# Editing a minibinder against a CdvA-like coiled coil

The target is a CdvA-like coiled-coil domain-containing protein from Thermoprotei, and the sequence here may be just one of its domains. The binding site is a mostly helical surface that mixes charged and hydrophobic side chains.

Target sequence: MPVLVSRSRLTRILYDMKMLRRRLELLEVRLERSLESKKSKEAENSIIRSYSNAIRQIRFVVYSLEVLEVKLESILALNAMTQDLVVVREALKELSRRVRSLPEVSAILDDIGDSIGDVMAEIPVDVDQQVIAVRREAAKKILEEAERLVETDNSKASQIAS

The binder has 64 residues and meets the target mainly through two helices joined by a loop.

Starting binder: VREELRRLLKRASEAFLEAFRRYRRRRREEDAFGFPPGPDFIPAKDEFFDQLEPLVFLYVALQA

In silico complex, binder last:
Amino acid sequence: MPVLVSRSRLTRILYDMKMLRRRLELLEVRLERSLESKKSKEAENSIIRSYSNAIRQIRFVVYSLEVLEVKLESILALNAMTQDLVVVREALKELSRRVRSLPEVSAILDDIGDSIGDVMAEIPVDVDQQVIAVRREAAKKILEEAERLVETDNSKASQIAS
Amino acid sequence: VREELRRLLKRASEAFLEAFRRYRRRRREEDAFGFPPGPDFIPAKDEFFDQLEPLVFLYVALQA
Repeated sequence: MPVLVSRSRLTRILYDMKMLRRRLELLEVRLERSLESKKSKEAENSIIRSYSNAIRQIRFVVYSLEVLEVKLESILALNAMTQDLVVVREALKELSRRVRSLPEVSAILDDIGDSIGDVMAEIPVDVDQQVIAVRREAAKKILEEAERLVETDNSKASQIAS
Repeated sequence: VREELRRLLKRASEAFLEAFRRYRRRRREEDAFGFPPGPDFIPAKDEFFDQLEPLVFLYVALQA
């Protein structure tokens, strides 16, 4: 098993995650400025809600990616491979499912998860269903934490805007 | 106006998918043959990432 190839592929995957996050952070700023402009022009509530919903979804993806990047960086640093990769892959799948209203973002997240799956398939380790189930729960907890952070930031943003 | 936005979204989404498929194909070839790792070798990644912003704004406009 070529460890250097697996490391190189994981580094590329980490790069893709970081680039998606960076693009979404810039997009969030642009959406926030547009929302502020719509509010000052007294745009319809449906327009304001549409912008607010998109901002919430983007923040959720950004926070989720931040956590997953830290986990993937730890895996690379420690050469700890198989079962922790399951957590990252499962979290990406769940994240993609939750942001289907932005299909192109969902498609990138799916591709990143598939790429992790390809790396896992090259490692000769048996991963039974019980390990997968435990790791899926860990992935859900990561996303629950990201969701909580979004709610905290939205409360602060609402206080400041009001 | 909404029909124009839907047409623009369809066109932008098709352009994204075309660029994304090219990126995925190139990445698979690079992984299979051990071509250079790292972000500086693959400017095509930036190309399809740049297309995300206009797509999201179109989705926001259509959902309003």

All structures and outcomes here are computed, and none has been tested experimentally. Each mutant carries one edit to the binder and is compared with the parent sequence, meaning the best design so far.

## 1. Does the p.Ser13Asp mutant bind more tightly or more loosely?

Far more loosely, the prediction says. In the parent sequence, Ser13 on the first helix hydrogen bonds to the target's Glu104, while the mutant cannot be placed on the target with confidence. Aspartate probably replaces a hydrogen bond donor with a repelling negative charge.

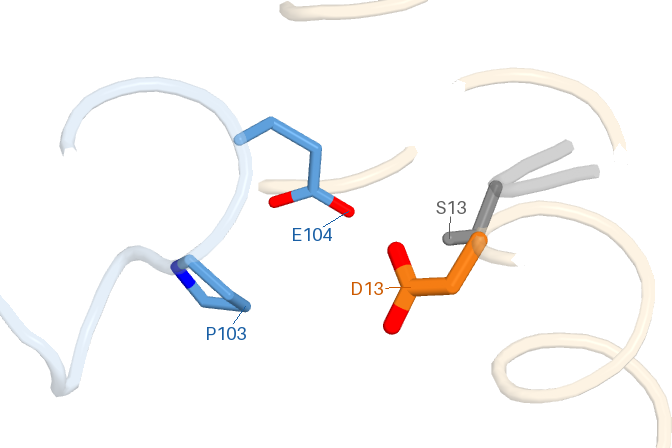
The p.Ser13Asp edit beside target Pro103 and Glu104, with the old side chain in gray, the new one in orange and target residues in blue. The close-ups each come from a single predicted structure, whose polar contacts are dashed; the discussion ignores those that don't recur across predictions.

## 2. Does p.Asp50Gln do anything to binding?

Yes, it weakens predicted binding. Asp50, on the binder's second helix, forms a salt bridge with the target's Arg23. Glutamine still rests against that arginine but is neutral, so the missing charge is the likely cost.

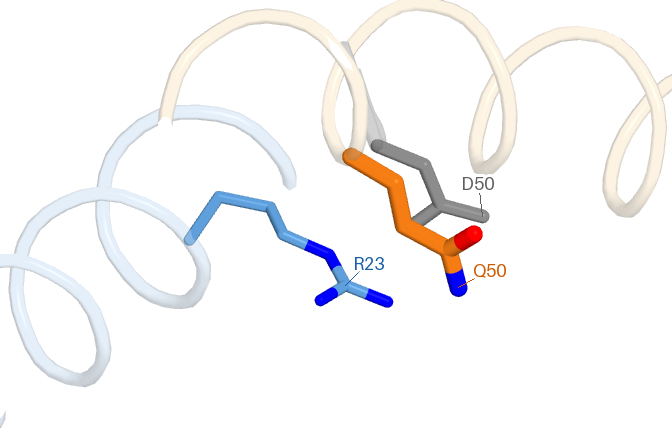
The p.Asp50Gln edit with target Arg23.

## 3. How would p.Val56Trp change the interaction?

It is expected to weaken it. Val56 on the second helix sits against the target's Leu27, Leu31 and Leu102. Tryptophan gives up Leu31 and reaches target Ala54, Ile58 and Val105. Despite the extra neighbours, its large ring may fit this hydrophobic patch less well than compact valine.

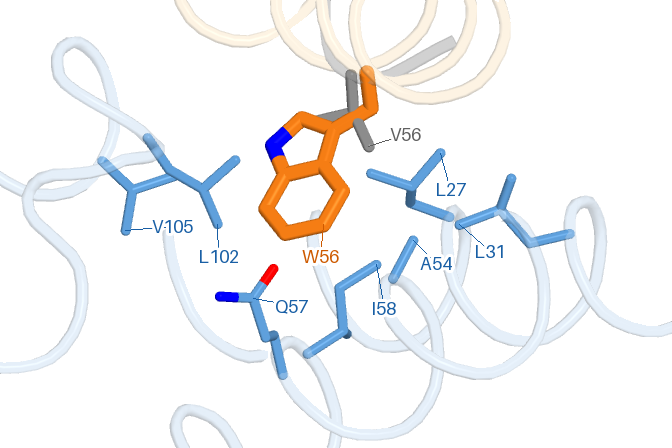
The p.Val56Trp edit among target Leu27, Leu31, Ala54, Ile58, Leu102 and Val105.

## 4. Suppose p.Glu30Asp were present: would the binder be poorer?

Yes, it is predicted to be poorer. Glu30 on the first helix forms a salt bridge with the target's Arg12, which aspartate, one carbon shorter, only grazes. The binder's Tyr59 also loses its hydrogen bond to target Glu104, and a new salt bridge from binder Arg28 to target Asp118 apparently cannot compensate.

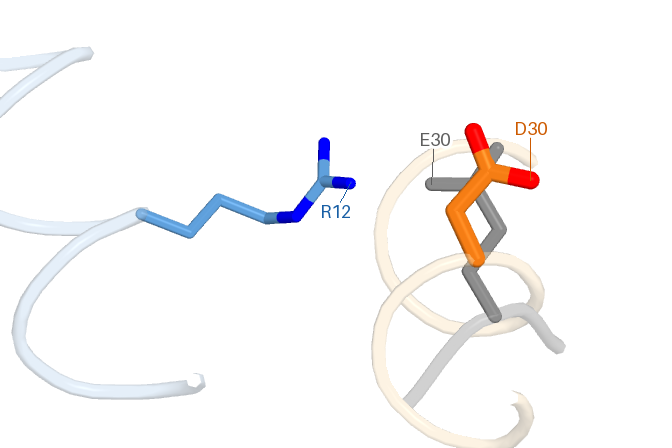
The p.Glu30Asp edit with target Arg12.

## 5. Is the p.Asp31Glu mutant predicted to bind more strongly?

Yes, it appears to. Both acids at this first-helix position form salt bridges with the target's Arg9 and Arg12, so the pairings alone do not explain the gain. The longer glutamate may reach them more comfortably. This mutant becomes the parent sequence.

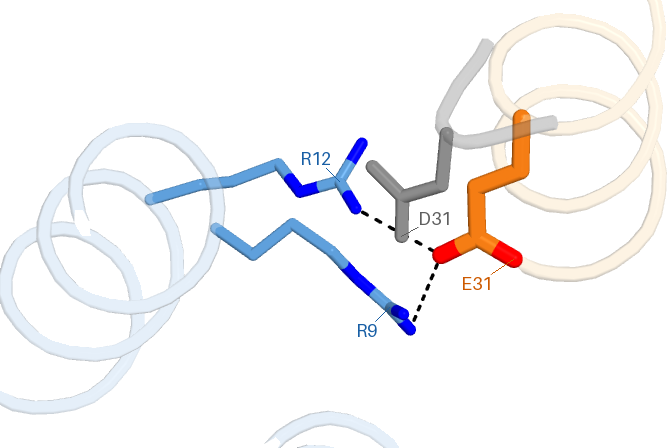
The p.Asp31Glu edit with target Arg9 and Arg12.

## 6. How does p.Glu53Tyr alter recognition of the target?

Predicted recognition worsens sharply. Glu53 on the second helix lies against the target's Leu27 and forms a salt bridge with its Arg30. Tyrosine makes no lasting contact, the binder shifts, and interactions on its first helix break, including the salt bridge from Arg27 to target Asp111. The acid may help hold the whole binder in register.

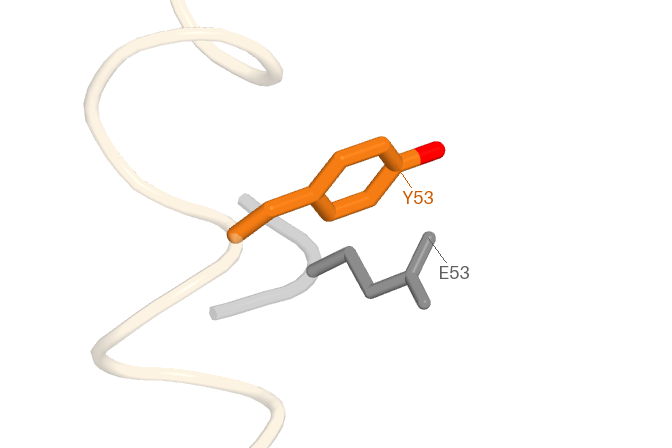
The p.Glu53Tyr edit, with the earlier binder overlaid on the mutant's pose and no target residue near enough to draw.

## 7. Is binding tighter or looser with p.Asp50Gly?

It is modelled as much looser. The salt bridge to target Arg23 goes, and no reliable binding pose emerges. Glycine removes the charge, as glutamine did, but also offers no side chain and tends to destabilise helices, which could explain the larger drop.

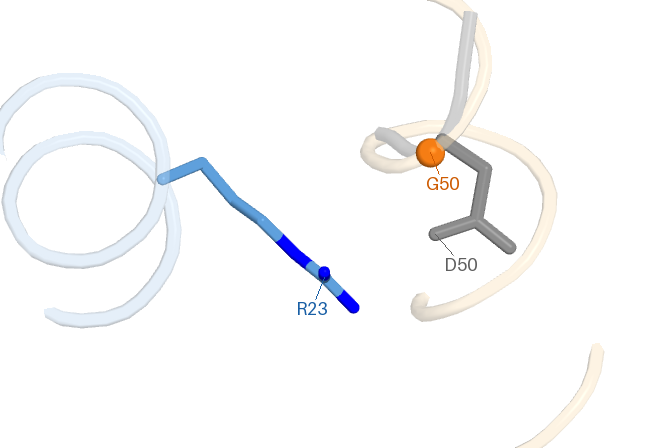
The p.Asp50Gly edit with target Arg23.

## 8. Does p.Asp50Thr affect binding at all?

Yes, computed binding is weaker. Threonine only brushes target Arg23 where aspartate made a salt bridge. Among other rearrangements, the binder's Phe16 and Phe48 come away from target Ile108. Every neutral replacement tried at position 50 does worse, which suggests that the charge matters.

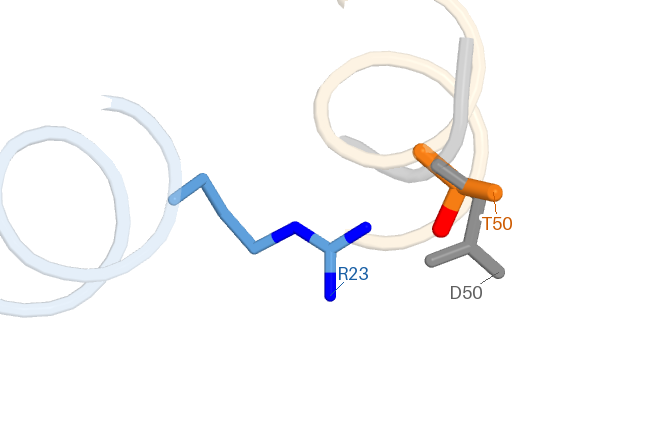
The p.Asp50Thr edit with target Arg23.

## 9. What would p.Phe49Leu do to the interaction?

It would strengthen it, according to the prediction. Phe49 on the second helix touches the target's Met19, Leu20, Arg23 and Ile108. Leucine keeps only Met19 and Arg23, while the binder's Lys45 gains contact with target Met19. Some contacts elsewhere lapse, so the benefit is hard to trace, but a smaller hydrophobic residue may let the helices settle together better. The edit joins the parent sequence.

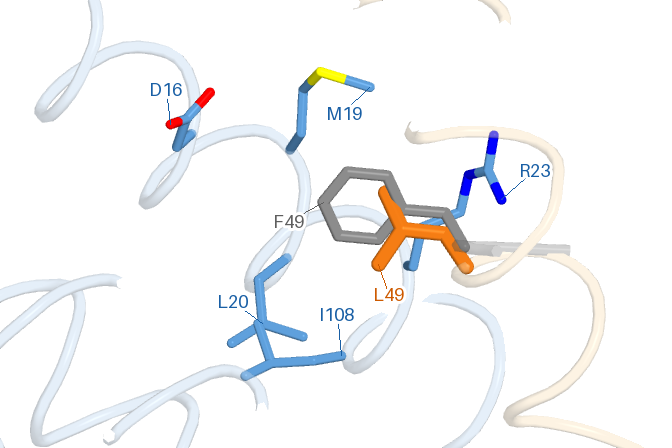
The p.Phe49Leu edit among target Asp16, Met19, Leu20, Arg23 and Ile108.

## 10. Would p.Phe20Asn make this a poorer binder?

Yes, a far poorer one in the model. Phe20 on the first helix covers the target's Ala107, Ile108 and Asp111. Asparagine hydrogen bonds to Asp111 but abandons that packing, and the binder's Arg27 trades its salt bridge with target Asp111 for one with target Asp16. A small polar group seems no substitute for the ring's hydrophobic surface.

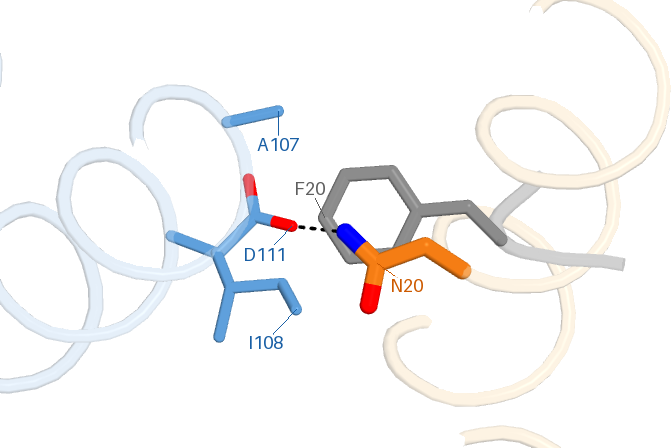
The p.Phe20Asn edit with target Ala107, Ile108 and Asp111.

## 11. Is p.Gln63Thr expected to strengthen binding?

No, the mutant appears to bind more weakly. Gln63, at the end of the second helix, hardly meets the target's Ser50, whereas threonine hydrogen bonds to it. That added bond leaves the decline unexplained, though threonine's branched side chain is often a poor fit in helices.

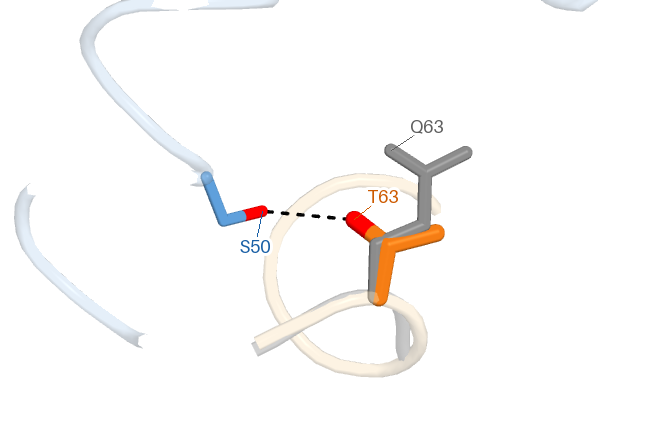
The p.Gln63Thr edit with target Ser50.

## 12. How does p.Pro39Trp affect recognition?

Predicted recognition is essentially unchanged. Position 39 lies in the binder's loop, where neither proline nor tryptophan keeps hold of the target. Elsewhere, binder Glu31 regains its salt bridge with target Arg9 and binder Phe57 meets target Ser34, with no clear benefit. The parent sequence keeps proline.

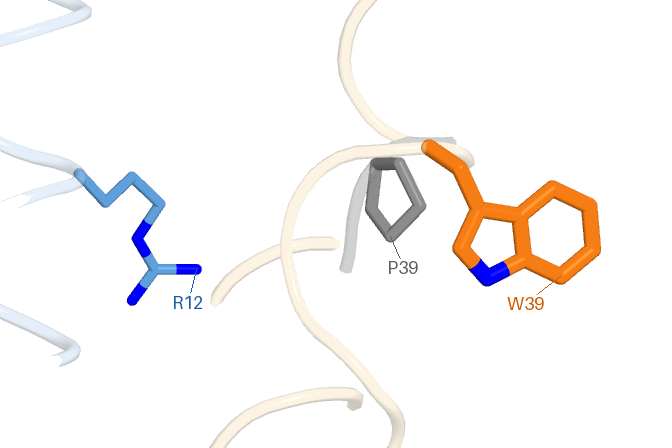
The p.Pro39Trp edit with target Arg12.

## 13. Does the p.Phe41Tyr mutant hold the target more tightly or more loosely?

More tightly, by prediction. Phe41, early in the second helix, has no persistent contact with the target. Tyrosine lies against the target's Arg12 and Tyr15 and hydrogen bonds to its Asp16, so the added hydroxyl plausibly anchors the ring. The binder's Glu30 and Glu31 also pick up salt bridges with target Arg12 and Arg9, respectively. This mutant is the new parent sequence.

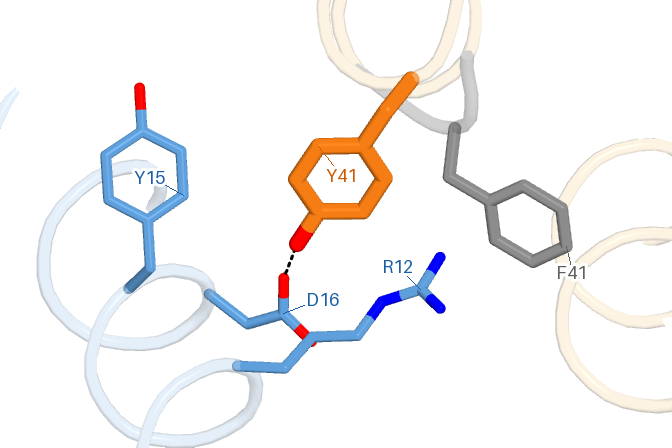
The p.Phe41Tyr edit with target Arg12, Tyr15 and Asp16.

## 14. Does p.Gln63Ser make any difference to binding?

Not really, it is predicted to be neutral. Like glutamine, serine only skims the target's Ser50. This position seems to contribute little directly, and serine's lack of branching may be why it escapes threonine's penalty. Gln63 stays.

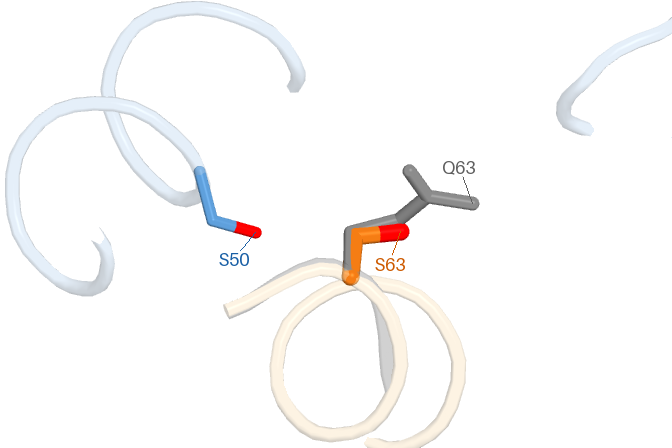
The p.Gln63Ser edit with target Ser50.

## 15. How would the interaction change with p.Ile42Ala?

It likely would not change, going by the model. Ile42 on the second helix leans on the target's Tyr15, while alanine makes only glancing contact with target Tyr15 and Met19. That packing appears dispensable, perhaps because the binder's Tyr41 also covers target Tyr15. The edit is not carried forward.

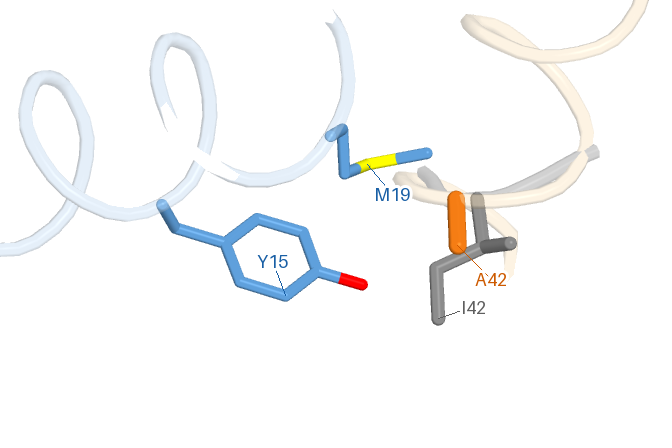
The p.Ile42Ala edit with target Tyr15 and Met19.

## 16. Suppose the binder had p.Glu53Asp: would it bind less well?

Yes, its expected affinity is lower. Aspartate keeps glutamate's contact with target Leu27 and its salt bridge with target Arg30, though binder Phe57 loses touch with target Ser34. The contacts give no clear cause. The shorter acid may hold the same partners with more strain, and aspartate is also less suited to helices.

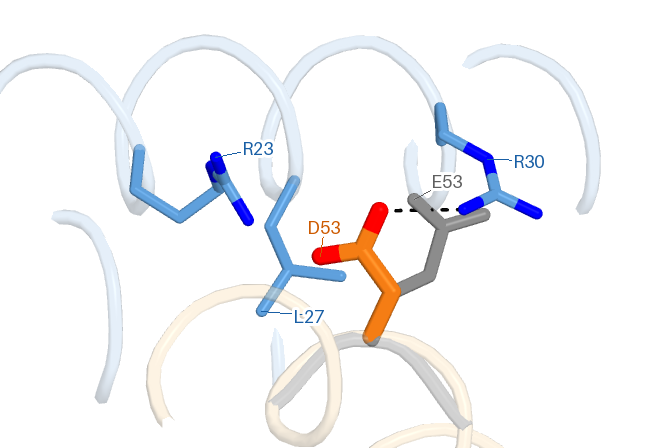
The p.Glu53Asp edit with target Arg23, Leu27 and Arg30.

## 17. Is the p.Phe48Met mutant predicted to bind more strongly?

No, it appears comparable. Both side chains at this second-helix position rest on the target's Ile108, suggesting that a flexible hydrophobic chain can stand in for the ring. Some contacts shift elsewhere with little net effect, and the parent sequence retains Phe48.

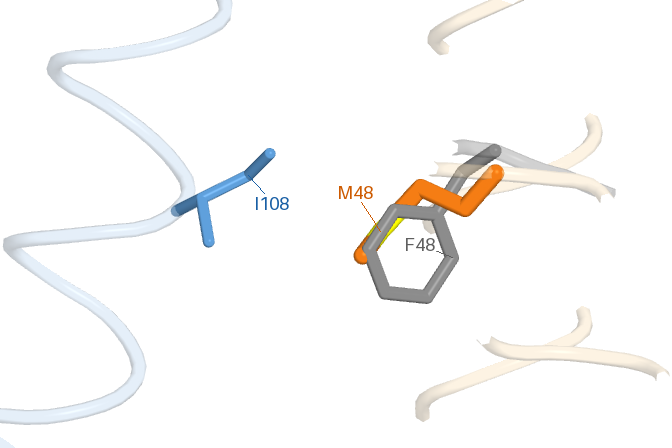
The p.Phe48Met edit with target Ile108.

## 18. What does p.Leu49Ala do to recognition?

Modelled recognition becomes much worse. Leucine touches the target's Met19 and Arg23, but alanine reaches only Arg23, probably leaving a gap. Since leucine also outperforms phenylalanine, this position seems to suit a hydrophobic side chain of intermediate size. Leu49 stays.

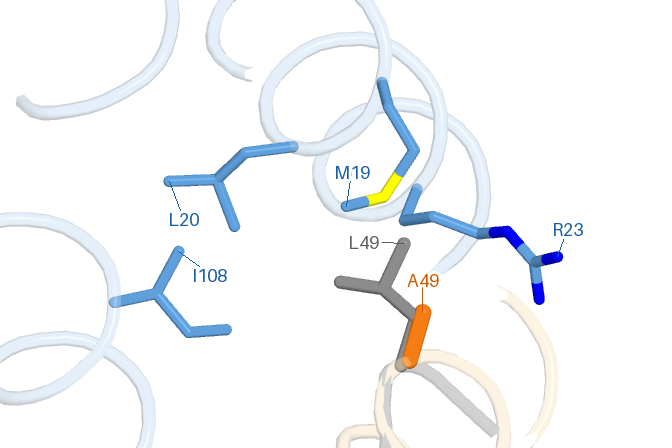
The p.Leu49Ala edit among target Met19, Leu20, Arg23 and Ile108.

## The best design and what the target wants

The best design combines p.Asp31Glu, p.Phe49Leu and p.Phe41Tyr. It is predicted to bind far better than the starting binder, and its interface is modelled with confidence.

Final binder: VREELRRLLKRASEAFLEAFRRYRRRRREEEAFGFPPGPDYIPAKDEFLDQLEPLVFLYVALQA

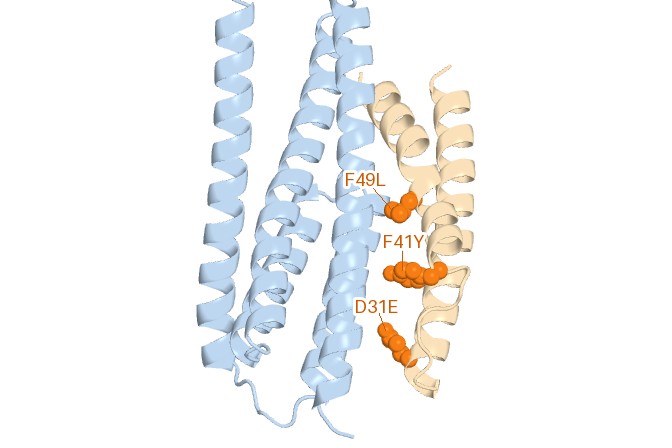
The final complex, with the target in pale blue, the binder in pale orange and the side chains that differ from the start as orange spheres.

The predictions favor acids placed to meet the target's arginines. Binder Glu30 pairs with target Arg12, Glu31 with target Arg9, Asp50 with target Arg23 and Glu53 with target Arg30. Length matters as well as charge, since glutamate outperforms aspartate at binder positions 30, 31 and 53.

They also favor hydrophobic side chains of the right size: binder Phe20 over target Ala107 and Ile108, Leu49 against target Met19, and compact Val56 beside target Leu27 and Leu31. Hydroxyls suit two spots, with binder Ser13 bonding to target Glu104 and binder Tyr41 to target Asp16. The binder tolerates tryptophan at 39, alanine at 42, methionine at 48 and serine at 63, though threonine at 63 does worse.

The predictions argue against putting an acid next to target Glu104, neutralising binder position 50, introducing bulky rings at 53 or 56, and shrinking the hydrophobic residues at 20 or 49 to something polar or tiny. Extra contacts alone do not guarantee better predicted binding on this surface.